# Fitting a minibinder to a response regulator receiver protein

An exposed hydrophobic patch bordered by charges poses a double problem: a binder must cover the nonpolar surface while accommodating polar groups that would otherwise stay in water. Here the patch belonged to a response regulator receiver protein from Methanoplanus, and the binder was a helical minibinder of 88 residues. All structures were computed, and every verdict on binding came from prediction rather than measurement.

Target sequence, possibly one domain of the protein: MIVDDEEAIREIMTLFLKRDGHDITAISSGSEAVRNFKSSLNSGAPFDLVILDANIPGDIGAVEIIKSIKEHDPDISAVITSGDSVGGAMKKPEDFGFDRALKKPFKSADLINLVKSLVNS

Starting binder: MYITLEDERELYEWAKILEEAEPPLRTALEFALALIREYAKTGDEEIRRDAEIALLAIYNFLKRRRMPPKYMDTYRKFRDKMREVMNR

Predicted complex (target, then binder):
């Protein structure tokens, strides 16, 4: 699952990951992300990984989104991403429920290798 | 001789294109520009492919949203400049 309010960035990330054969769900808001996560659990097709933009506008932020998701799947792998490194979750992601941080912009290899390391543990 | 993105004239031309872009398009073009700059520094063909994929993603976004023609015009200026740099 990719959660980012910028559609063109979601498309870039989707195309990068599709080169490696991943199945991508791209979401524009935190509340929609939580709903889609719950729906995937109920259908028996849970997500392996969620990538959350730190600057999602709206009612809940990335830290709250990952807390809500982990209440239902504590073992899901989580990445926080941002265009800057000043946020606490970008500096120390493990303190906020994330396994890794990924600064924008990034190369496809950075994204693909990060995903492989978390999914193929 | 060289062909680089750090050439003063080229930097001015890139800045003009990005100034024309509105935020949804500008952010995506800035992502692509960072890849093009990295390619110019390293010569890494994987980064060149990443830049081409980023442009494809931006084209898909513009078509899916049926953005006003000025957005496609700005995209084309950026794409043509990128291809000029990458075909050196």
């Amino acid at each position: 699952m990719i959660v980012d309010d910028e559609e063109a960035i979601r498309e870039i990330m989707t195309l990068f990951l599709k080169r490696d054969g991943h199945d991508i769900t791209a979401i524009s808001s935190g509340s929609e992300a939580v709903r889609n996560f719950k729906s995937s659990l109920n259908s028996g097709a849970p997500f392996d990984l969620v990538i959350l933009d730190a600057n999602i506008p709206g009612d809940i932020g990335a830290v709250e989104i990952i807390k809500s998701i982990k209440e239902h799947d504590p073992d899901i792998s989580a990445v926080i991403t941002s265009g800057d490194s000043v946020g606490g979750a970008m500096k120390k992601p493990e303190d906020f429920g994330f396994d890794r941080a990924l600064k924008k912009p990034f190369k496809s290899a950075d994204l693909i290798n990060l995903v492989k390391s978390l999914v193929n543990s | 001789m060289y062909i680089t993105l750090e050439d003063e004239r080229e930097l001015y031309e890139w800045a003009k294109i990005l100034e024309e872009a509105e935020p949804p398009l500008r952010t995506a073009l800035e992502f692509a520009l960072a890849l093009i700059r990295e390619y110019a520094k390293t010569g890494d063909e994987e980064i060149r492919r990443d830049a081409e994929i980023a442009l494809l993603a931006i084209y898909n976004f513009l078509k899916r949203r049926r953005m006003p023609p000025k957005y496609m015009d700005t995209y084309r200026k950026f794409r043509d400049k990128m291809r000029e740099v990458m075909n050196r």

The target offered nonpolar Ile9, Ile12, Leu15 and Phe16 on a helix, and Pro105 and Phe106 on a loop. Around them lay Glu6, Glu7, Glu11, Arg19, Lys107 and Ser108. The binder met this surface with its second and third helices. Each design below made one edit to the parent sequence, meaning the best binder up to that point.

## Ala34 to Phe

The binder bearing Ala34 to Phe was predicted to stick to the target better than the parent sequence. Ala34, on the second helix, had rested against the target's Pro105, while the phenyl ring reached Phe106 as well, probably burying more nonpolar surface. An unfavorable approach between the binder's Arg65 and the target's Arg10 also disappeared. The edit was carried forward.

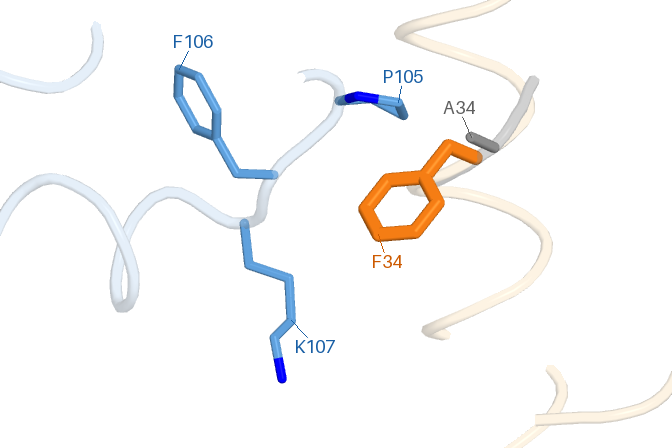
Ala34 to Phe is shown near Pro105, Phe106 and Lys107, with the old side chain gray, the new one orange and target residues blue. Here and below, any dashes link polar atoms that lie close in one sampled model; the description keeps to bonds found in a majority of the models.

## Arg49 to Glu

Changing Arg49 to Glu left the modelled binder no more or less sticky. On the third helix, Arg49 had lain against the target's Arg19, positive beside positive, and glutamate formed a salt bridge instead. Exposed ion pairs compete with water, which may explain the lack of gain. Arg49 stayed.

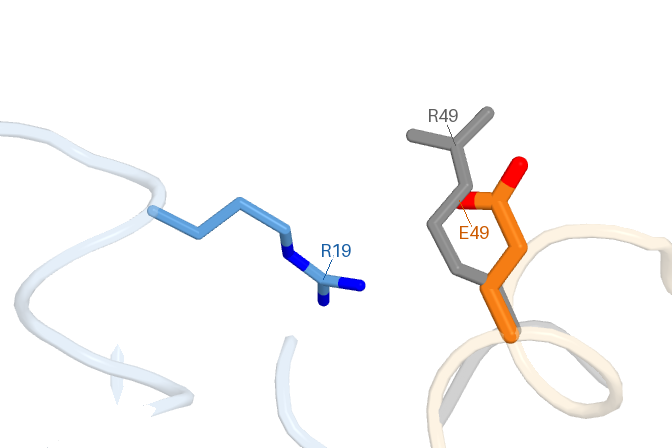
Arg49 to Glu is shown with the target's Arg19.

## Met67 to Pro

Predicted affinity after Met67 to Pro stood level with that of the parent sequence. Neither residue at this loop position touched the target consistently. The binder's Phe31 lost contact with the target's Phe16 at no evident cost, and Met67 was retained.

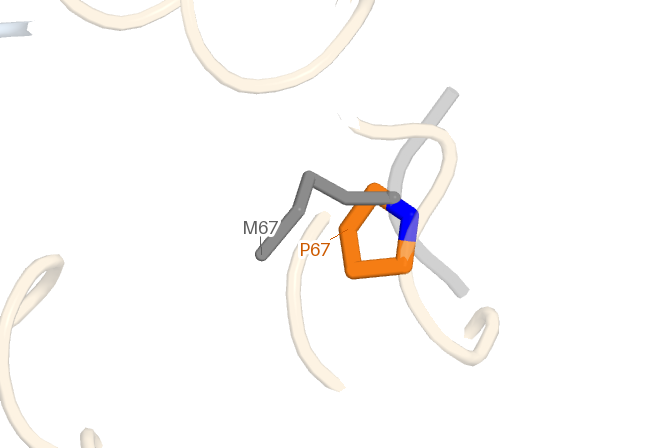
Met67 to Pro is shown, with no target residue near enough to draw.

## Phe61 to Tyr

The Phe61 to Tyr variant's affinity was estimated to be close to that of the parent sequence. Both rings lay against the target's Glu7 and Ala8 from the third helix, and the added hydroxyl found no hydrogen-bond partner on the target. Phe61 remained.

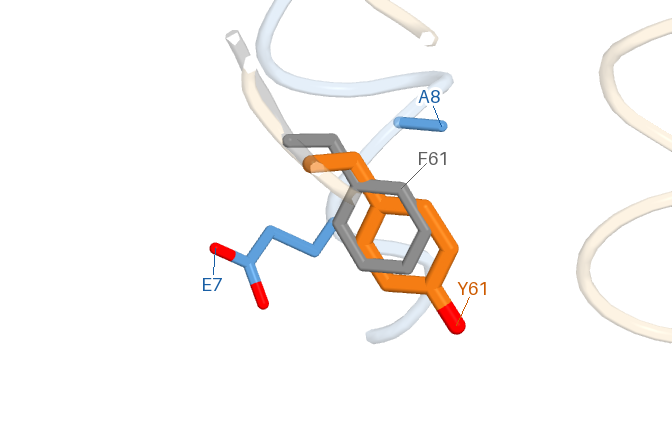
Phe61 to Tyr is shown beside the target's Glu7 and Ala8.

## Ile17 to Pro

Introducing Ile17 to Pro brought a large improvement in predicted binding. Neither residue, on the first helix, made lasting contact with the target. Elsewhere, the binder's Phe31 traded the target's Phe16 for Lys104, and its Ala57 gained Ala8. Binder residues Ile53 and Ala54 lost contact with target residues Arg19 and Ile12, respectively.

Proline restricts the backbone and lacks an amide hydrogen, so it may have reshaped the helix and reseated the binder, but the contacts alone did not explain the gain. Pro17 joined Phe34 in the parent sequence.

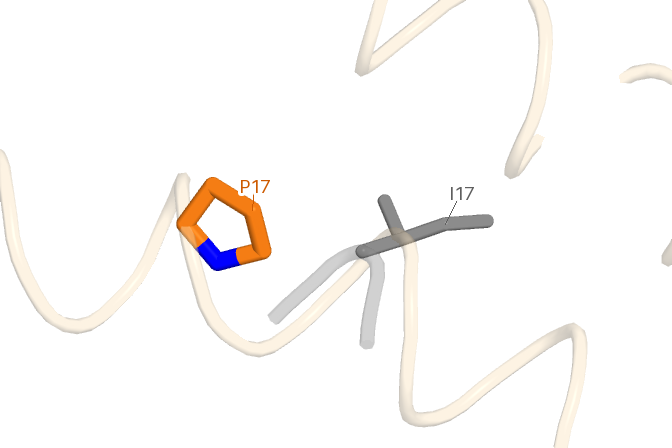
Ile17 to Pro is shown with the old binder laid onto the new pose and no target residue within drawing range.

## Glu30 to Gln

With Glu30 changed to Gln, the binder was expected to stick as well as the parent sequence. Both side chains only grazed the target's Pro105 from the second helix, so the charge apparently contributed little. Glu30 was kept.

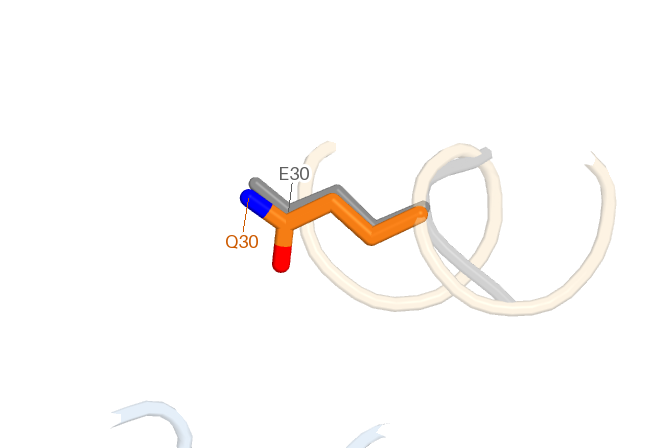
Glu30 to Gln is shown, with no target residue close enough to appear.

## Asp50 to Asn

Asp50 to Asn made the binder neither more nor less sticky in the prediction. On the third helix, Asp50 sat against the target's Phe16 and Ser108, hydrogen-bonding to the serine's side chain and backbone. Asparagine preserved all of this, and the binder's Glu46 gained a hydrogen bond to Ser108. Shape and hydrogen bonding seemed to matter more than charge. The edit was not adopted.

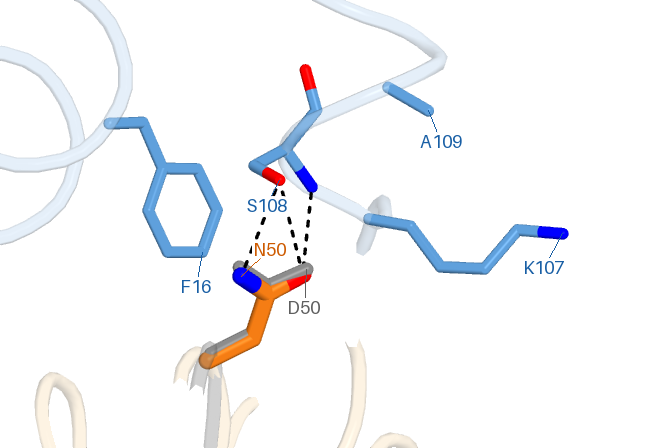
Asp50 to Asn is shown among the target's Phe16, Lys107, Ser108 and Ala109.

## Glu46 to Asp

Computed affinity after Glu46 to Asp matched that of the parent sequence. Although shorter by a methylene, aspartate still formed the salt bridge from the third helix to the target's Arg19, whose flexible side chain could presumably accommodate either length. Glu46 stayed.

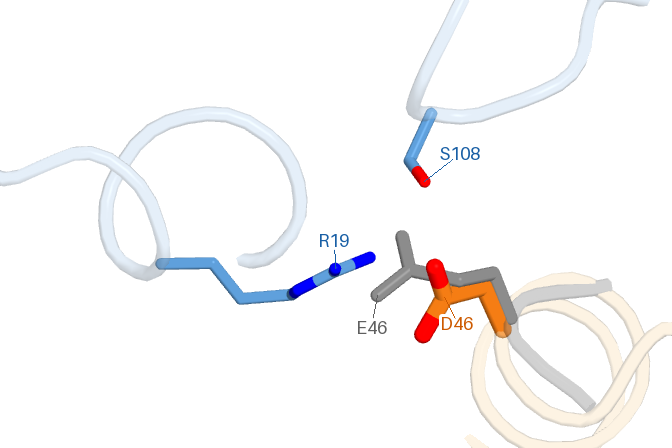
Glu46 to Asp is shown with the target's Arg19 and Ser108.

## Glu30 to Thr

The affinity of the Glu30 to Thr variant was estimated to be near that of the parent sequence. Threonine settled against the target's Pro105, which glutamate had only brushed, but the added contact was apparently too modest to matter. The parent sequence was unchanged.

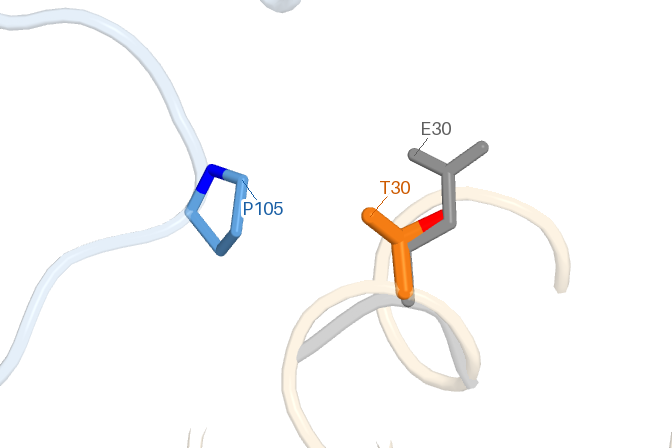
Glu30 to Thr is shown next to the target's Pro105.

## Asp50 to Trp

Introducing Asp50 to Trp produced a steep decline in predicted binding. The variant could not be placed reliably on the target, so its contacts were unknown. A bulky indole probably neither fitted where aspartate had met the target's Phe16 nor replaced the hydrogen bonds to Ser108. The edit was discarded.

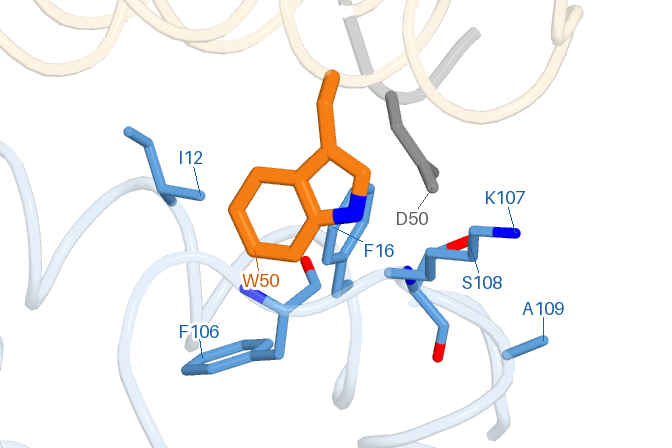
Asp50 to Trp is shown with target residues including Phe16, Lys107 and Ser108.

## Arg65 to Tyr

The binder carrying Arg65 to Tyr was predicted to stick less well than the parent sequence. On the third helix, arginine's salt bridge to the target's Glu7 became a hydrogen bond from neutral tyrosine. The binder's Phe61 also lost Glu7, and its Arg64 lost the salt bridge to Glu11. A poorer match to this acidic edge was the likely cause, and Arg65 was retained.

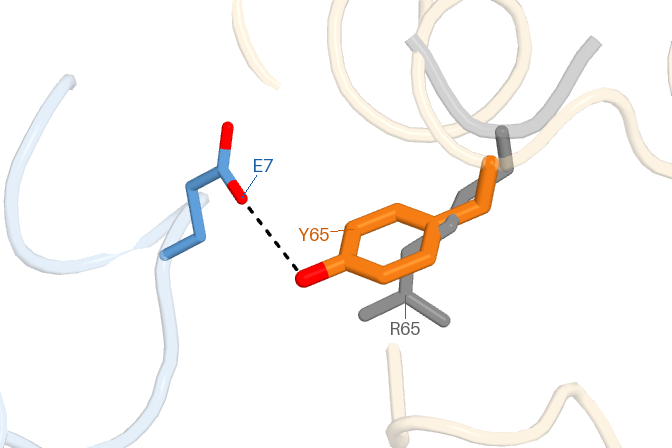
Arg65 to Tyr is shown with the target's Glu7.

## Glu30 to Met

Glu30 to Met left the binder's modelled stickiness about the same. Like glutamate, methionine merely skimmed the target's Pro105. Acidic, polar and nonpolar residues had now fared alike here, suggesting a peripheral position. Glu30 remained.

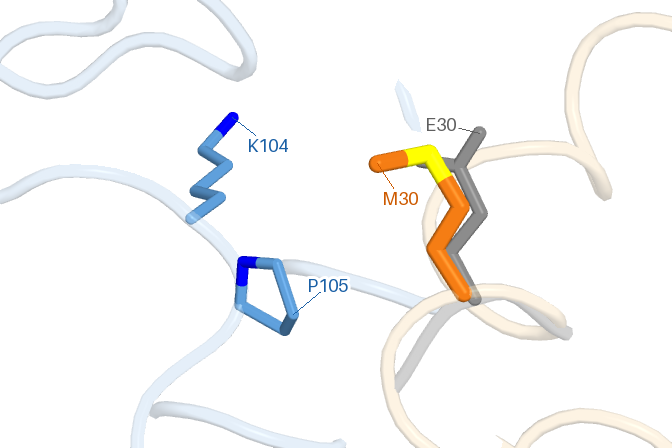
Glu30 to Met is shown near the target's Lys104 and Pro105.

## Asp50 to Phe

Predicted affinity after Asp50 to Phe stood far below that of the parent sequence. As with tryptophan, no trustworthy binding arrangement emerged. A phenyl ring might seem a natural partner for the target's Phe16, but it adds bulk and cannot make aspartate's hydrogen bonds to Ser108. Since asparagine had been tolerated, the position appeared to need a small polar group. Asp50 stayed.

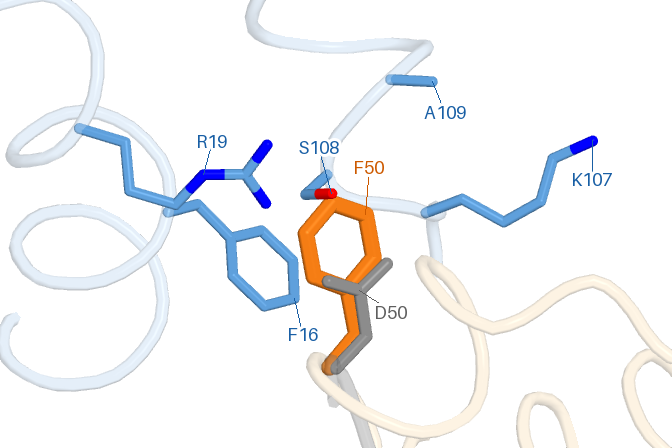
Asp50 to Phe is shown laid onto the earlier design's pose, near target residues including Phe16, Arg19 and Ser108.

## Ala28 to Ile

The Ala28 to Ile variant was estimated to have much the same affinity as the parent sequence. From the second helix, isoleucine pressed against the target's Ala8, Ile9 and Ile12, which alanine had hardly reached. However, the binder's Ala57 lost Ile12, perhaps offsetting the gain. The edit was not kept.

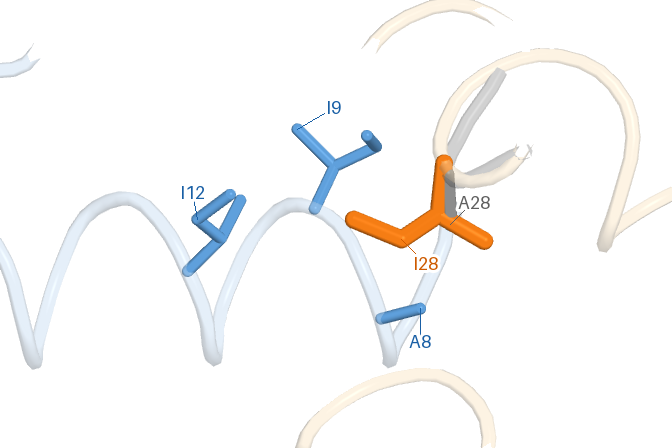
Ala28 to Ile is shown against the target's Ala8, Ile9 and Ile12.

## Ala28 to Phe

Introducing Ala28 to Phe gave a decline in computed binding. The ring lay on the target's Glu7 and Ala8 rather than on the isoleucines. The binder's Thr27 gained contact with Glu6 and Ala8, but its Phe31 lost Lys104 and its Ala57 lost Ala8 and Ile12. A space that accepted isoleucine seemed too tight for a rigid ring. Ala28 was retained.

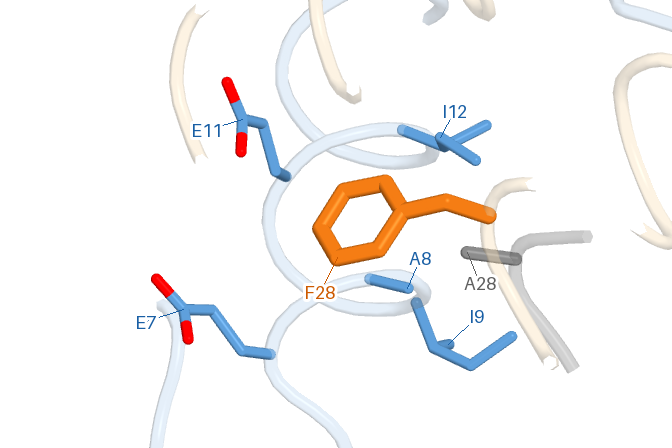
Ala28 to Phe is shown with the target's Glu7, Ala8, Ile9, Glu11 and Ile12.

## Arg64 to Gln

The binder bearing Arg64 to Gln was expected to hold the target as well as the parent sequence. Arg64, on the third helix, had formed salt bridges with the target's Glu7 and Glu11, whereas glutamine scarcely reached Glu7. The contacts did not explain why this loss cost so little, though the neighboring Arg65 may have sufficed. Arg64 stayed.

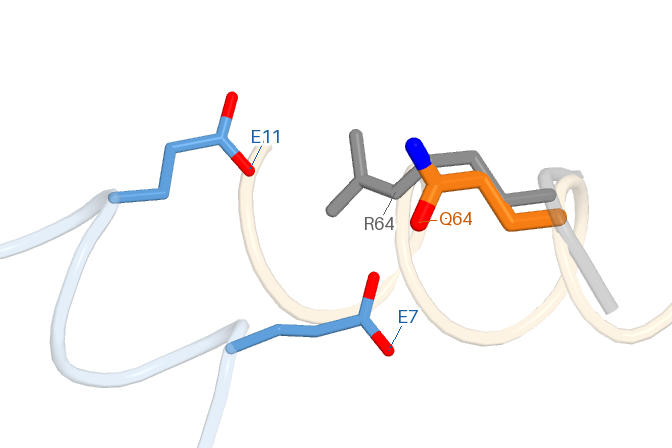
Arg64 to Gln is shown with the target's Glu7 and Glu11.

## Leu35 to Ile

Leu35 to Ile rendered the binder no more or less sticky in the model. On the second helix, leucine had leaned on the target's Lys107, while isoleucine only brushed Phe16 and Phe106. A new salt bridge from the binder's Glu38 to Lys107 may have compensated. Leu35 was kept.

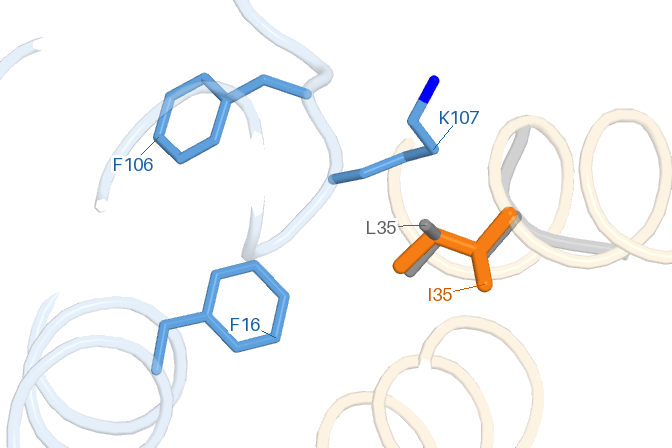
Leu35 to Ile is shown near the target's Phe16, Phe106 and Lys107.

## Phe31 to Leu

Predicted affinity after Phe31 to Leu fell below that of the parent sequence. From the second helix, Phe31 had spanned the target's Ile9, Ile12, Lys104, Pro105 and Phe106. Leucine kept only Ile12 and Pro105, probably leaving the patch underfilled. A new backbone hydrogen bond between the binder's Thr27 and the target's Glu6 did not make up for it, and Phe31 remained.

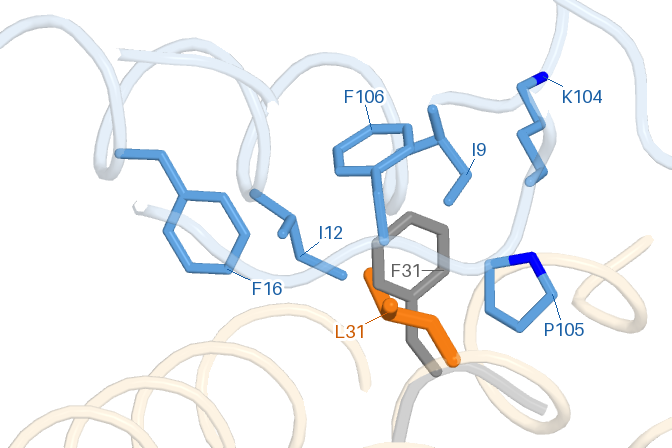
Phe31 to Leu is shown among the target's Ile9, Ile12, Phe16, Lys104, Pro105 and Phe106.

## What the target wants from a binder

The best design overall carried Ala34 to Phe and Ile17 to Pro. It was predicted to bind far better than the starting binder, with a confidently modelled interface.

Final binder: MYITLEDERELYEWAKPLEEAEPPLRTALEFALFLIREYAKTGDEEIRRDAEIALLAIYNFLKRRRMPPKYMDTYRKFRDKMREVMNR

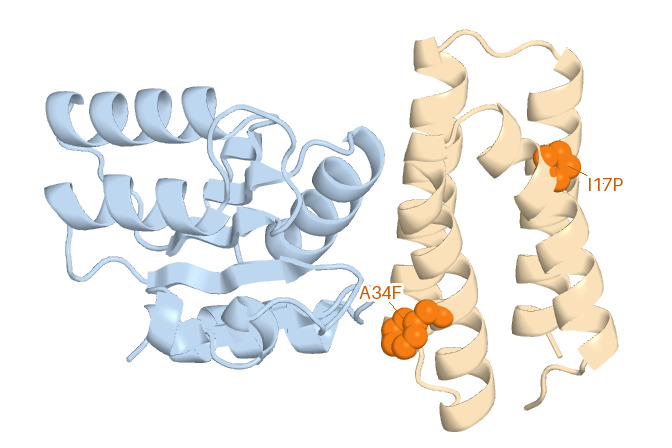
The whole final complex is shown with the target pale blue, the binder pale orange and the side chains that differ from the start as orange spheres.

The predictions favored aromatic rings at binder positions 31 and 34, the first bridging the target's Ile9 and Ile12 to its Pro105 loop, and the second covering Pro105 and Phe106. They favored a small hydrogen-bonding residue, Asp or Asn, at position 50 opposite the target's Ser108, and arginine at 65 opposite Glu7. Proline at 17 brought the largest predicted gain, apparently indirectly. The binder's Ile53, Ala57 and Asn60 also lined the target helix, but were never varied.

Binder positions 30, 35, 46, 49, 61, 64 and 67 tolerated the edits tried, so an extra contact or salt bridge was no guarantee of a predicted gain. The predictions argued against shrinking Phe31 to leucine, replacing Arg65 with tyrosine, and putting an aromatic ring at position 28 or, above all, at position 50.